Q: What is the target, and what are the starting sequences?

A: It is a glutaredoxin domain-containing protein from flowering plants, paired here with an 80-residue minibinder.

Q: So we begin with this target sequence: MEKVMRLASQRAVTVFSFSSCCMCYSVKSLFSELGVDAAIHELDEDPSGAEMERALVWLLGRKPPVPAIFIGGRLF

And this binder sequence: SSDSDDEINKMFKILKRQDLDLMRYLIRILEKARKEGDDDDAEEIDKILRGLRKQLRQYEKAKNFEEFLKVRAQNKKQFS

This is the structural model for those sequences.
């Protein structure tokens, strides 16, 4: 929980993602097209990824919890 | 050939709808964040909104797959 909130608060736009997720790829591609410097965190590449995934499930109330988009440190 | 044109037109409709739906979703959540947030990120959010709205208008105007691909290619940025 702490790591998710810390990472999300560091940038205006933060996306938590799985590298194999098609919808996550679509979000990342669109932000890249727009020149948006969003912070991208791939949960399947992070040692804390399982803990962060559980936290995002709790916050969103859904599975899978990705893409999880934080804007201004707030989850959407 | 007309068979190839039908397949291309079908793909165009699918891809256009997917991109429009995603752009509309992102605009909706950014507008909500802008209304409910403080001023710390307002300028960055407004910049993103302006870009998304412009992109949405361009994609809505694309009448065929060729125009759609041109809009995508012109806006694409590559990260290394």
């Amino acid at each position: 929980m702490e790591k998710v909130m810390r990472l999300a608060s560091q940038r205006a736009v933060t996306v938590f993602s799985f590298s194999s997720c098609c919808m996550c790829y679509s979000v990342k591609s669109l932000f890249s097209e727009l020149g948006v410097d969003a912070a991208i965190h791939e949960l399947d590449e992070d040692p804390s990824g399982a803990e962060m995934e559980r936290a995002l499930v709790w916050l969103l109330g859904r599975k899978p919890p990705v893409p999880a988009i934080f804007i201004g440190g707030r989850l959407f | 050939s007309s068979d190839s044109d039908d397949e291309i037109n079908k793909m165009f409709k699918i891809l256009k709808r997917q991109d429009l739906d995603l752009m509309r979703y992102l605009i909706r959540i950014l507008e909500k964040a802008r209304k409910e947030g403080d001023d710390d990120d307002a300028e960055e959010i407004d910049k993103i909104l302006r870009g998304l709205r412009k992109q949405l208008r361009q994609y809505e105007k694309a009448k065929n797959f060729e125009e759609f691909l041109k809009v995508r290619a012109q806006n694409k940025k590559q990260f290394s």

Where is the site?

A: It spans the target's helical stretch from M23 to L34, strand residues V13, I69 and I71, and loop residues including V36, R74 and F76. All structures and binding effects described here are computed, not measured in a laboratory.

Q: What do S2N, D19M and L30F do to the binder?

A: The variant is predicted to bind better and becomes the working design. The start has no reliable placement, but now, in helix 1, M19 rests on target L30 and F30 meets target V13, F31 and I71. N2 makes no lasting contact. Added hydrophobic surface plausibly helps, though no substitution is isolated.

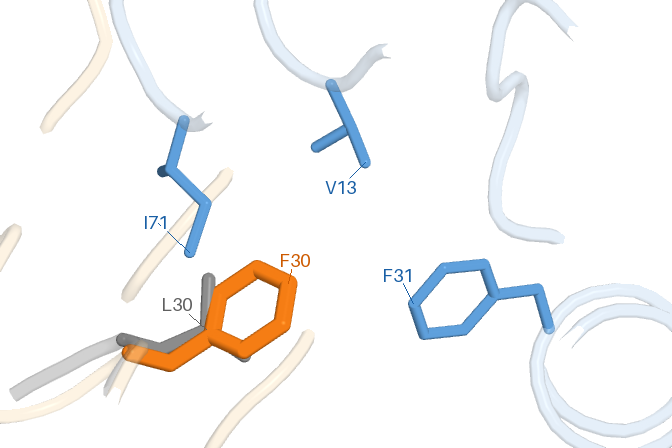
L30F beside target V13, F31 and I71, with the old side chain gray, the new one orange and target residues blue. These views use one predicted model apiece and draw its polar contacts as dashes; the text goes by what most predictions agree on, which may be fewer bonds.

Q: And Q55V, in helix 2?

A: It ranks far worse and is dropped. Q55 hydrogen-bonds to target E33 and lies against target L34; with valine, the binder has no dependable position. A short, nonpolar side chain cannot make that bond, a likely reason.

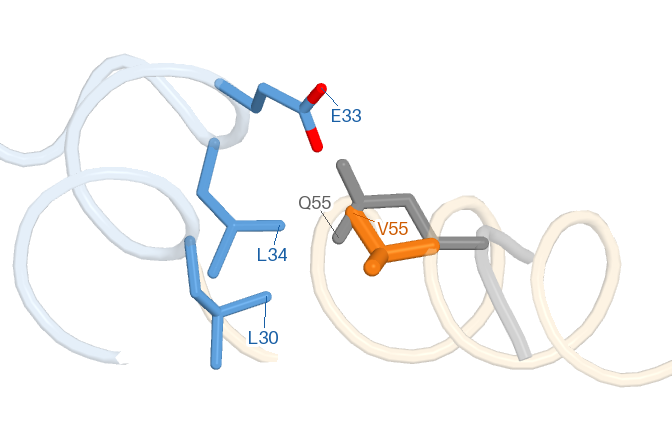
Q55V with target L30, E33 and L34.

Q: What about G37L with K76L?

A: The modelled interaction gets much stronger, and both are kept. In the loop after helix 1, glycine only grazes target R74, whereas leucine reaches target I71, R74 and F76. In helix 3, L76 sits more fully against target E33 than lysine does. Binder Q55 and N75 also gain hydrogen bonds. Better-filled edges may explain the joint gain.

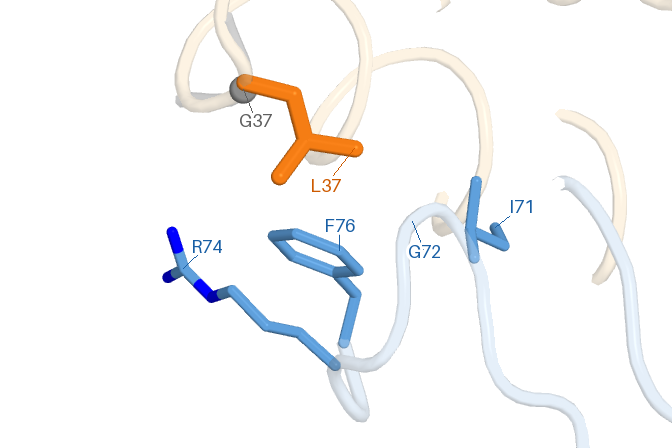
G37L with target I71, G72, R74 and F76.

Q: How do L52V and F79Y fare?

A: They score far below the working design and are discarded. Binder residue 52 shifts from target L34 to target L30. F79 lies along target E33, L34 and G35, but tyrosine only brushes target S32 and E33. Hydrogen bonds from binder Q55 and N75 disappear, suggesting a disturbed fit.

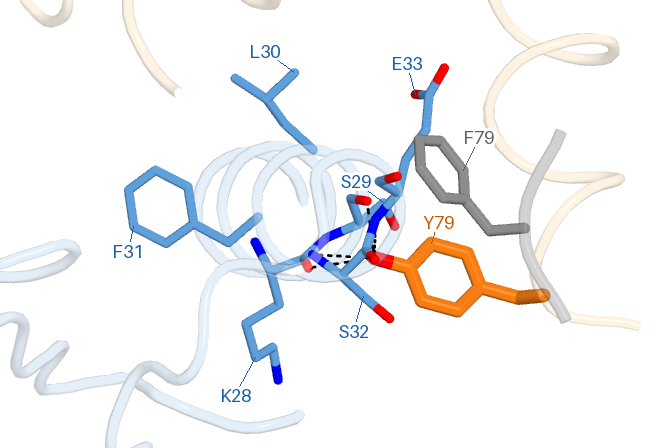
F79Y with target K28 through E33, the old binder laid onto the new pose.

Q: E36Q with I48T?

A: The calculation strongly disfavors the pair, leaving the working design unchanged. Binder E36 forms a salt bridge with target R74, and binder I48 touches target V36. Removing the charge and making residue 48 polar leaves no reliable placement; either could be responsible.

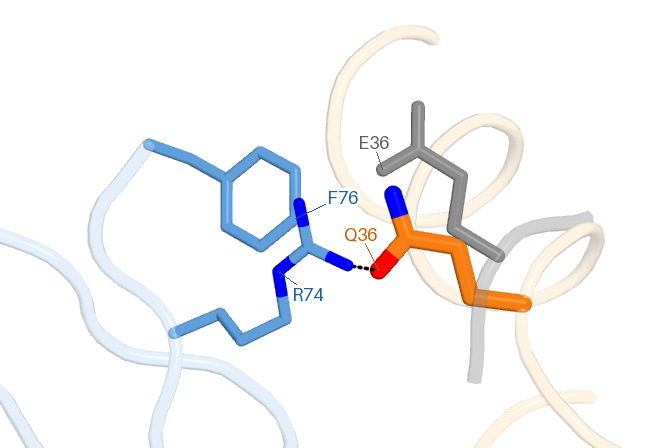
E36Q with target R74 and F76.

Q: What happens with F30L and A33G?

A: This variant is predicted to bind much worse and is set aside. Of F30's target partners V13, F31 and I71, leucine retains only I71. Glycine loses most of alanine's contact with target I71 and F76. Both probably underfill the hydrophobic patch, and glycine may also loosen helix 1.

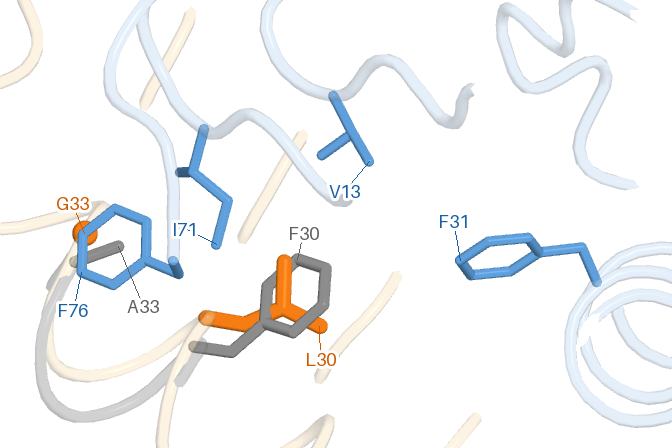
F30L and A33G with target V13, F31, I71 and F76.

Q: And L37V with Q55Y?

A: They rank far worse and are not kept. Valine leaves target I71, R74 and F76, merely skimming target G72. Tyrosine covers target L30, E33 and L34, but trades glutamine's hydrogen bonds for bonding to the target E33 backbone. Valine may simply lack the reach.

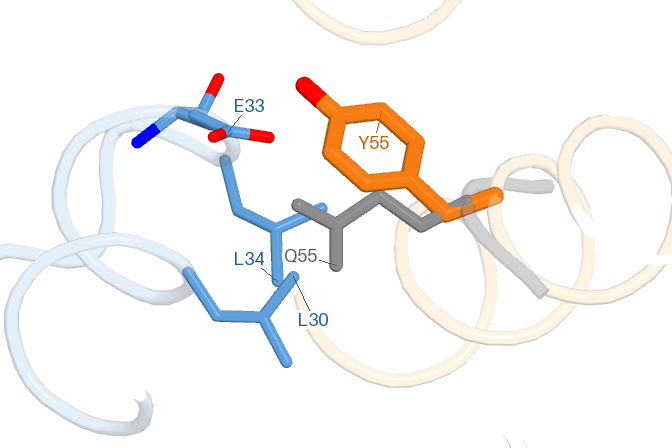
Q55Y with target L30, E33 and L34.

Q: What of M19Y, I45M and F79H?

A: The modelled interaction gets weaker, so the working design stands. Y19 adds contact with target S26 and a hydrogen bond to target E33, M45 still meets target I71, and H79 adds a bond to the target L34 backbone. Binder E36 loses target F76, but the contacts do not clearly explain the decline.

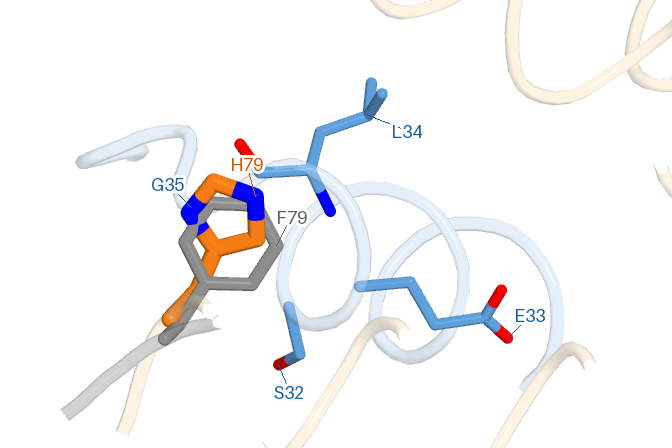
F79H with target S32, E33, L34 and G35.

Q: L22A with L69E?

A: The variant scores about the same and is not adopted. L22 spans target M23, S26, V27 and L30, while alanine keeps only target M23. Binder L26 picks up target V27 and L30, perhaps compensating. Binder residue 69 has no consistent contact either way.

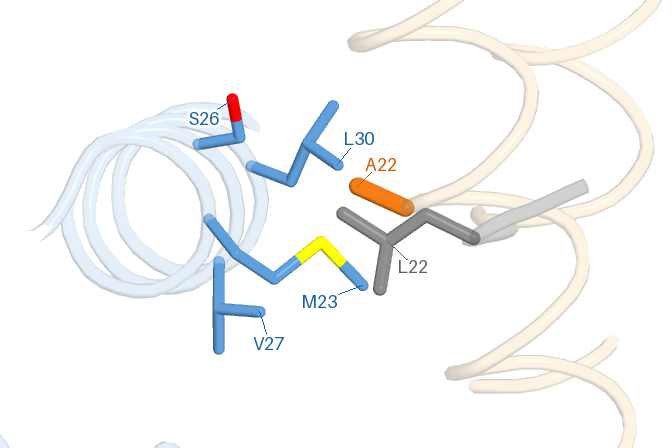
L22A with target M23, S26, V27 and L30.

Q: What does F79A do, near the end of helix 3?

A: It is predicted to bind much better and joins the working design. Phenylalanine presses on target E33, L34 and G35, whereas alanine only lightly touches that stretch. The contacts alone do not explain the gain; perhaps a ring crowds this edge.

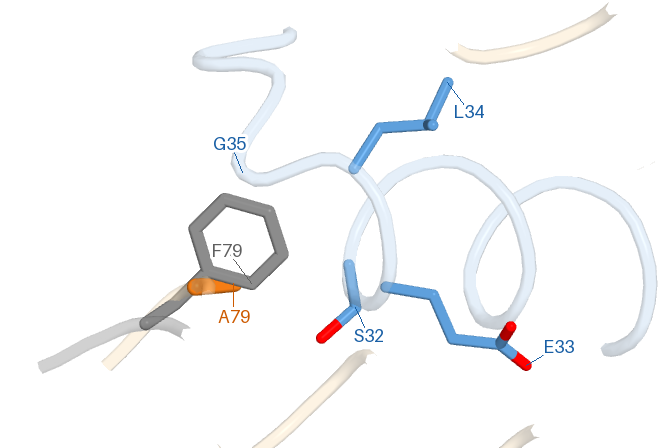
F79A with target S32, E33, L34 and G35.

Q: And L37H with L76S?

A: They score far below the working design and are dropped. Histidine moves from target I71 and F76 to target G72, and serine largely gives up leucine's contact with target S32 and E33. Binder Q55 also loses its hydrogen bonds. Polar replacements seem to cover these surfaces poorly.

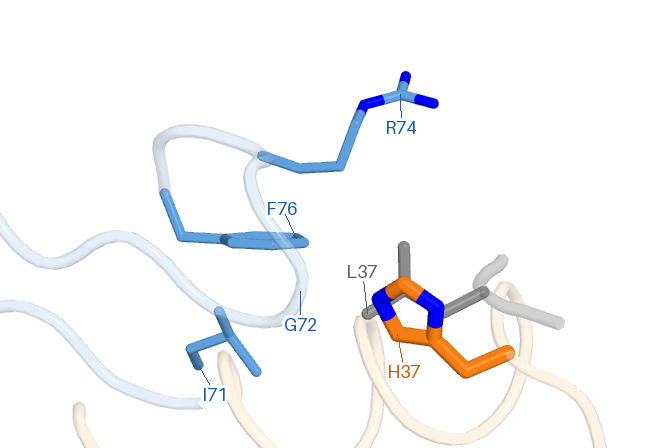
L37H with target I71, G72, R74 and F76.

Q: Q18N, in helix 1?

A: It ranks about level, and Q18 stays. Neither amide makes lasting contact with the target, so shortening it probably matters little.

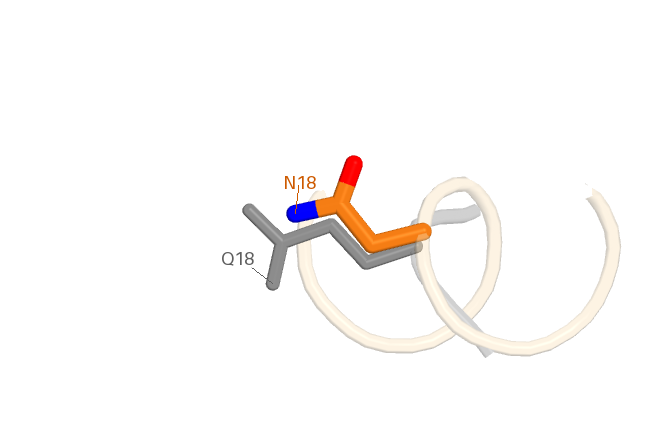
Q18N, with no target residue near enough to draw.

Q: How about E36D with L37F?

A: The pair is strongly disfavored by the calculation and is not retained. Aspartate keeps the salt bridge to target R74 but loses target F76. Phenylalanine keeps target I71 but also leaves target F76, for target G72. Charge and hydrophobicity are preserved, so length and shape appear to matter.

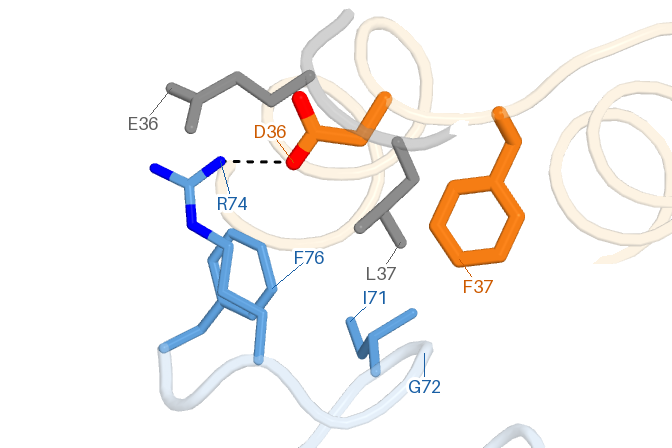
L37F and E36D with target I71, G72, R74 and F76.

Q: E36D, I48L and R72W together?

A: They rank far worse, and none is carried forward. In the working design, E36 pairs with target R74, I48 meets target V36, and R72 lies against target E33. The variant has no trustworthy placement. Losing a positive charge beside that glutamate may contribute, but the causes cannot be separated.

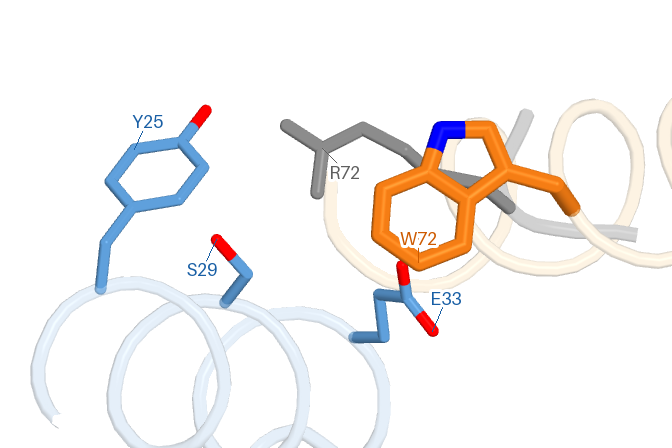
R72W with target Y25, S29 and E33.

Q: What about K32R, Q55L and L76K?

A: The modelled interaction gets much weaker, so they are discarded. R32 keeps lysine's contact with target F76 and adds a hydrogen bond to its backbone. However, L55 retains target L34 without glutamine's hydrogen bonds, and K76 lets go of target S32 and E33. Those losses likely outweigh the new bond.

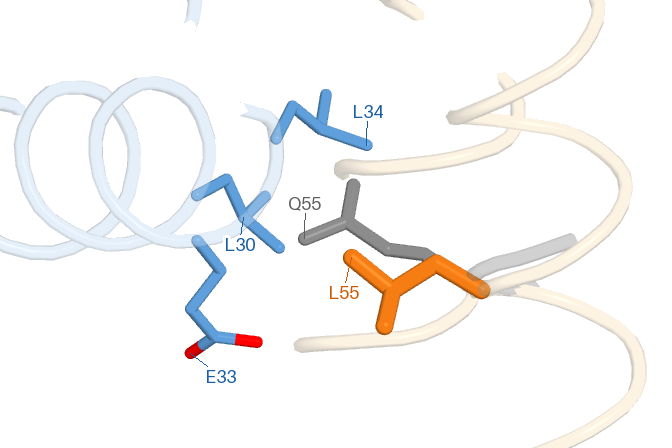
Q55L with target L30, E33 and L34.

Q: And L22Q, D41E and Y59F?

A: The variant is predicted to bind far worse and is dropped. Its placement is uncertain. Glutamine puts a polar group where L22 meets the target helix, and phenylalanine lacks the hydroxyl through which Y59 can bond to target E33. D41 only grazes target A12 and G72. No single cause is established.

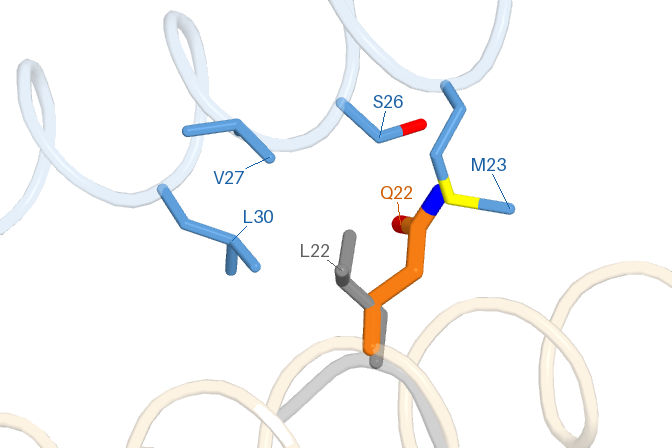
L22Q with target M23, S26, V27 and L30, the variant laid onto the earlier design's pose.

Q: L37V with Q55R?

A: They score far below the working design, which stays. Valine again loses target I71 and F76. Arginine forms a salt bridge with target E33 but lacks glutamine's bond to the target L30 backbone, and binder Y59 and N75 lose interactions with target E33. The new bridge apparently cannot offset these losses.

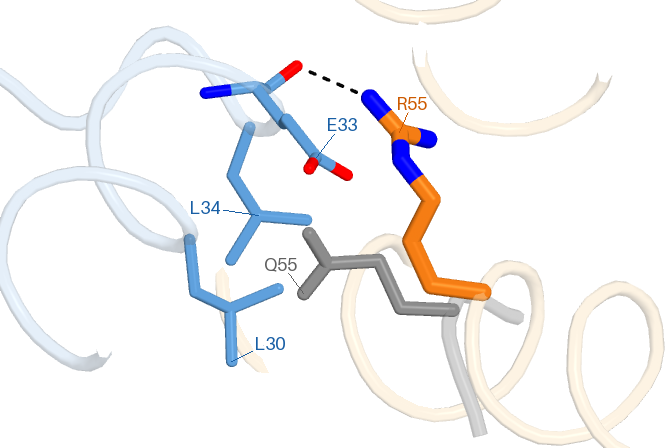
Q55R with target L30, E33 and L34.

Q: K10A, in helix 1?

A: Predicted binding is essentially unchanged, and K10 is retained. Neither side chain engages the target consistently, which fits that result.

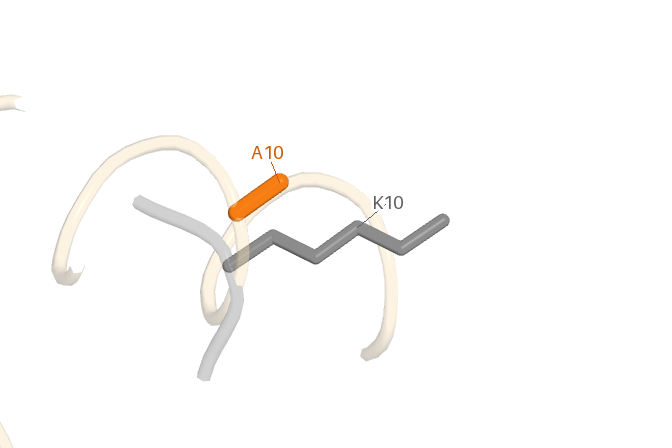
K10A, with no target residue close enough to show.

Q: What do I29L and L52Q do?

A: The variant ranks better, and both enter the working design. L29 meets target I69, I71 and F76, just as isoleucine does. Q52 only skims target F31 and L34, where leucine rests on the latter, while binder Q55 gains contact with target L30. The fit may be subtly improved, but the contacts give no clear reason.

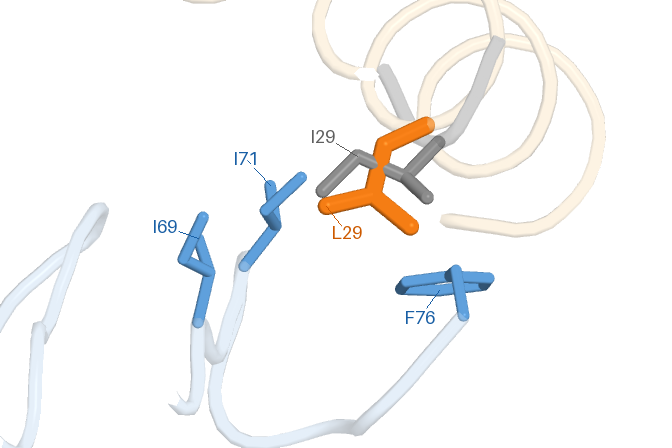
I29L with target I69, I71 and F76.

Q: Which design is best overall?

A: That last variant, which is predicted to bind far better than the start and has a confidently modelled interface. It carries S2N, D19M, I29L, L30F, G37L, L52Q, K76L and F79A.

Its sequence is: SNDSDDEINKMFKILKRQMLDLMRYLIRLFEKARKELDDDDAEEIDKILRGQRKQLRQYEKAKNFEEFLKVRAQNLKQAS

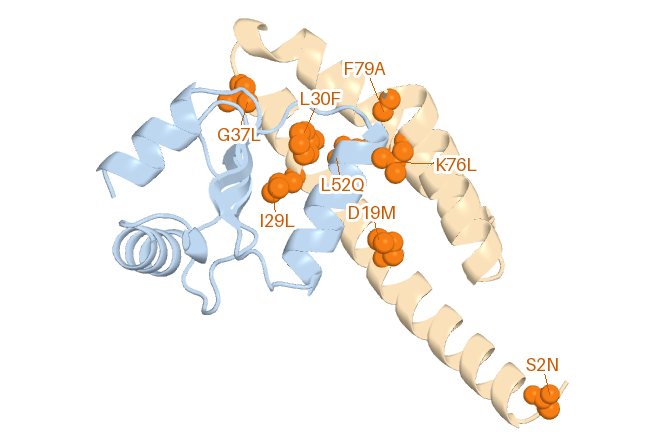
The final complex, target pale blue and binder pale orange, with side chains that differ from the start as orange spheres.

Q: What does this target want from a binder?

A: The predictions favor hydrophobic coverage of target V13, F31, I69, I71 and F76, supplied by binder L29, F30, A33 and L37. Binder M19, L22 and M23 cover target L30, though residue 22 tolerates alanine in one combination, and binder I48 meets target V36.

Around that core, they favor specific polar partners: binder E36 for target R74, and binder Q55, Y59 and N75 hydrogen-bonding to target E33, with binder R72 and L76 alongside.

The clearest single-substitution lessons are glutamine over valine at binder position 55 and alanine over phenylalanine at 79. Evidence from combined substitutions also suggests avoiding other replacements of Q55, E36 or L37, smaller side chains at 30 and 33, and polar ones at 76.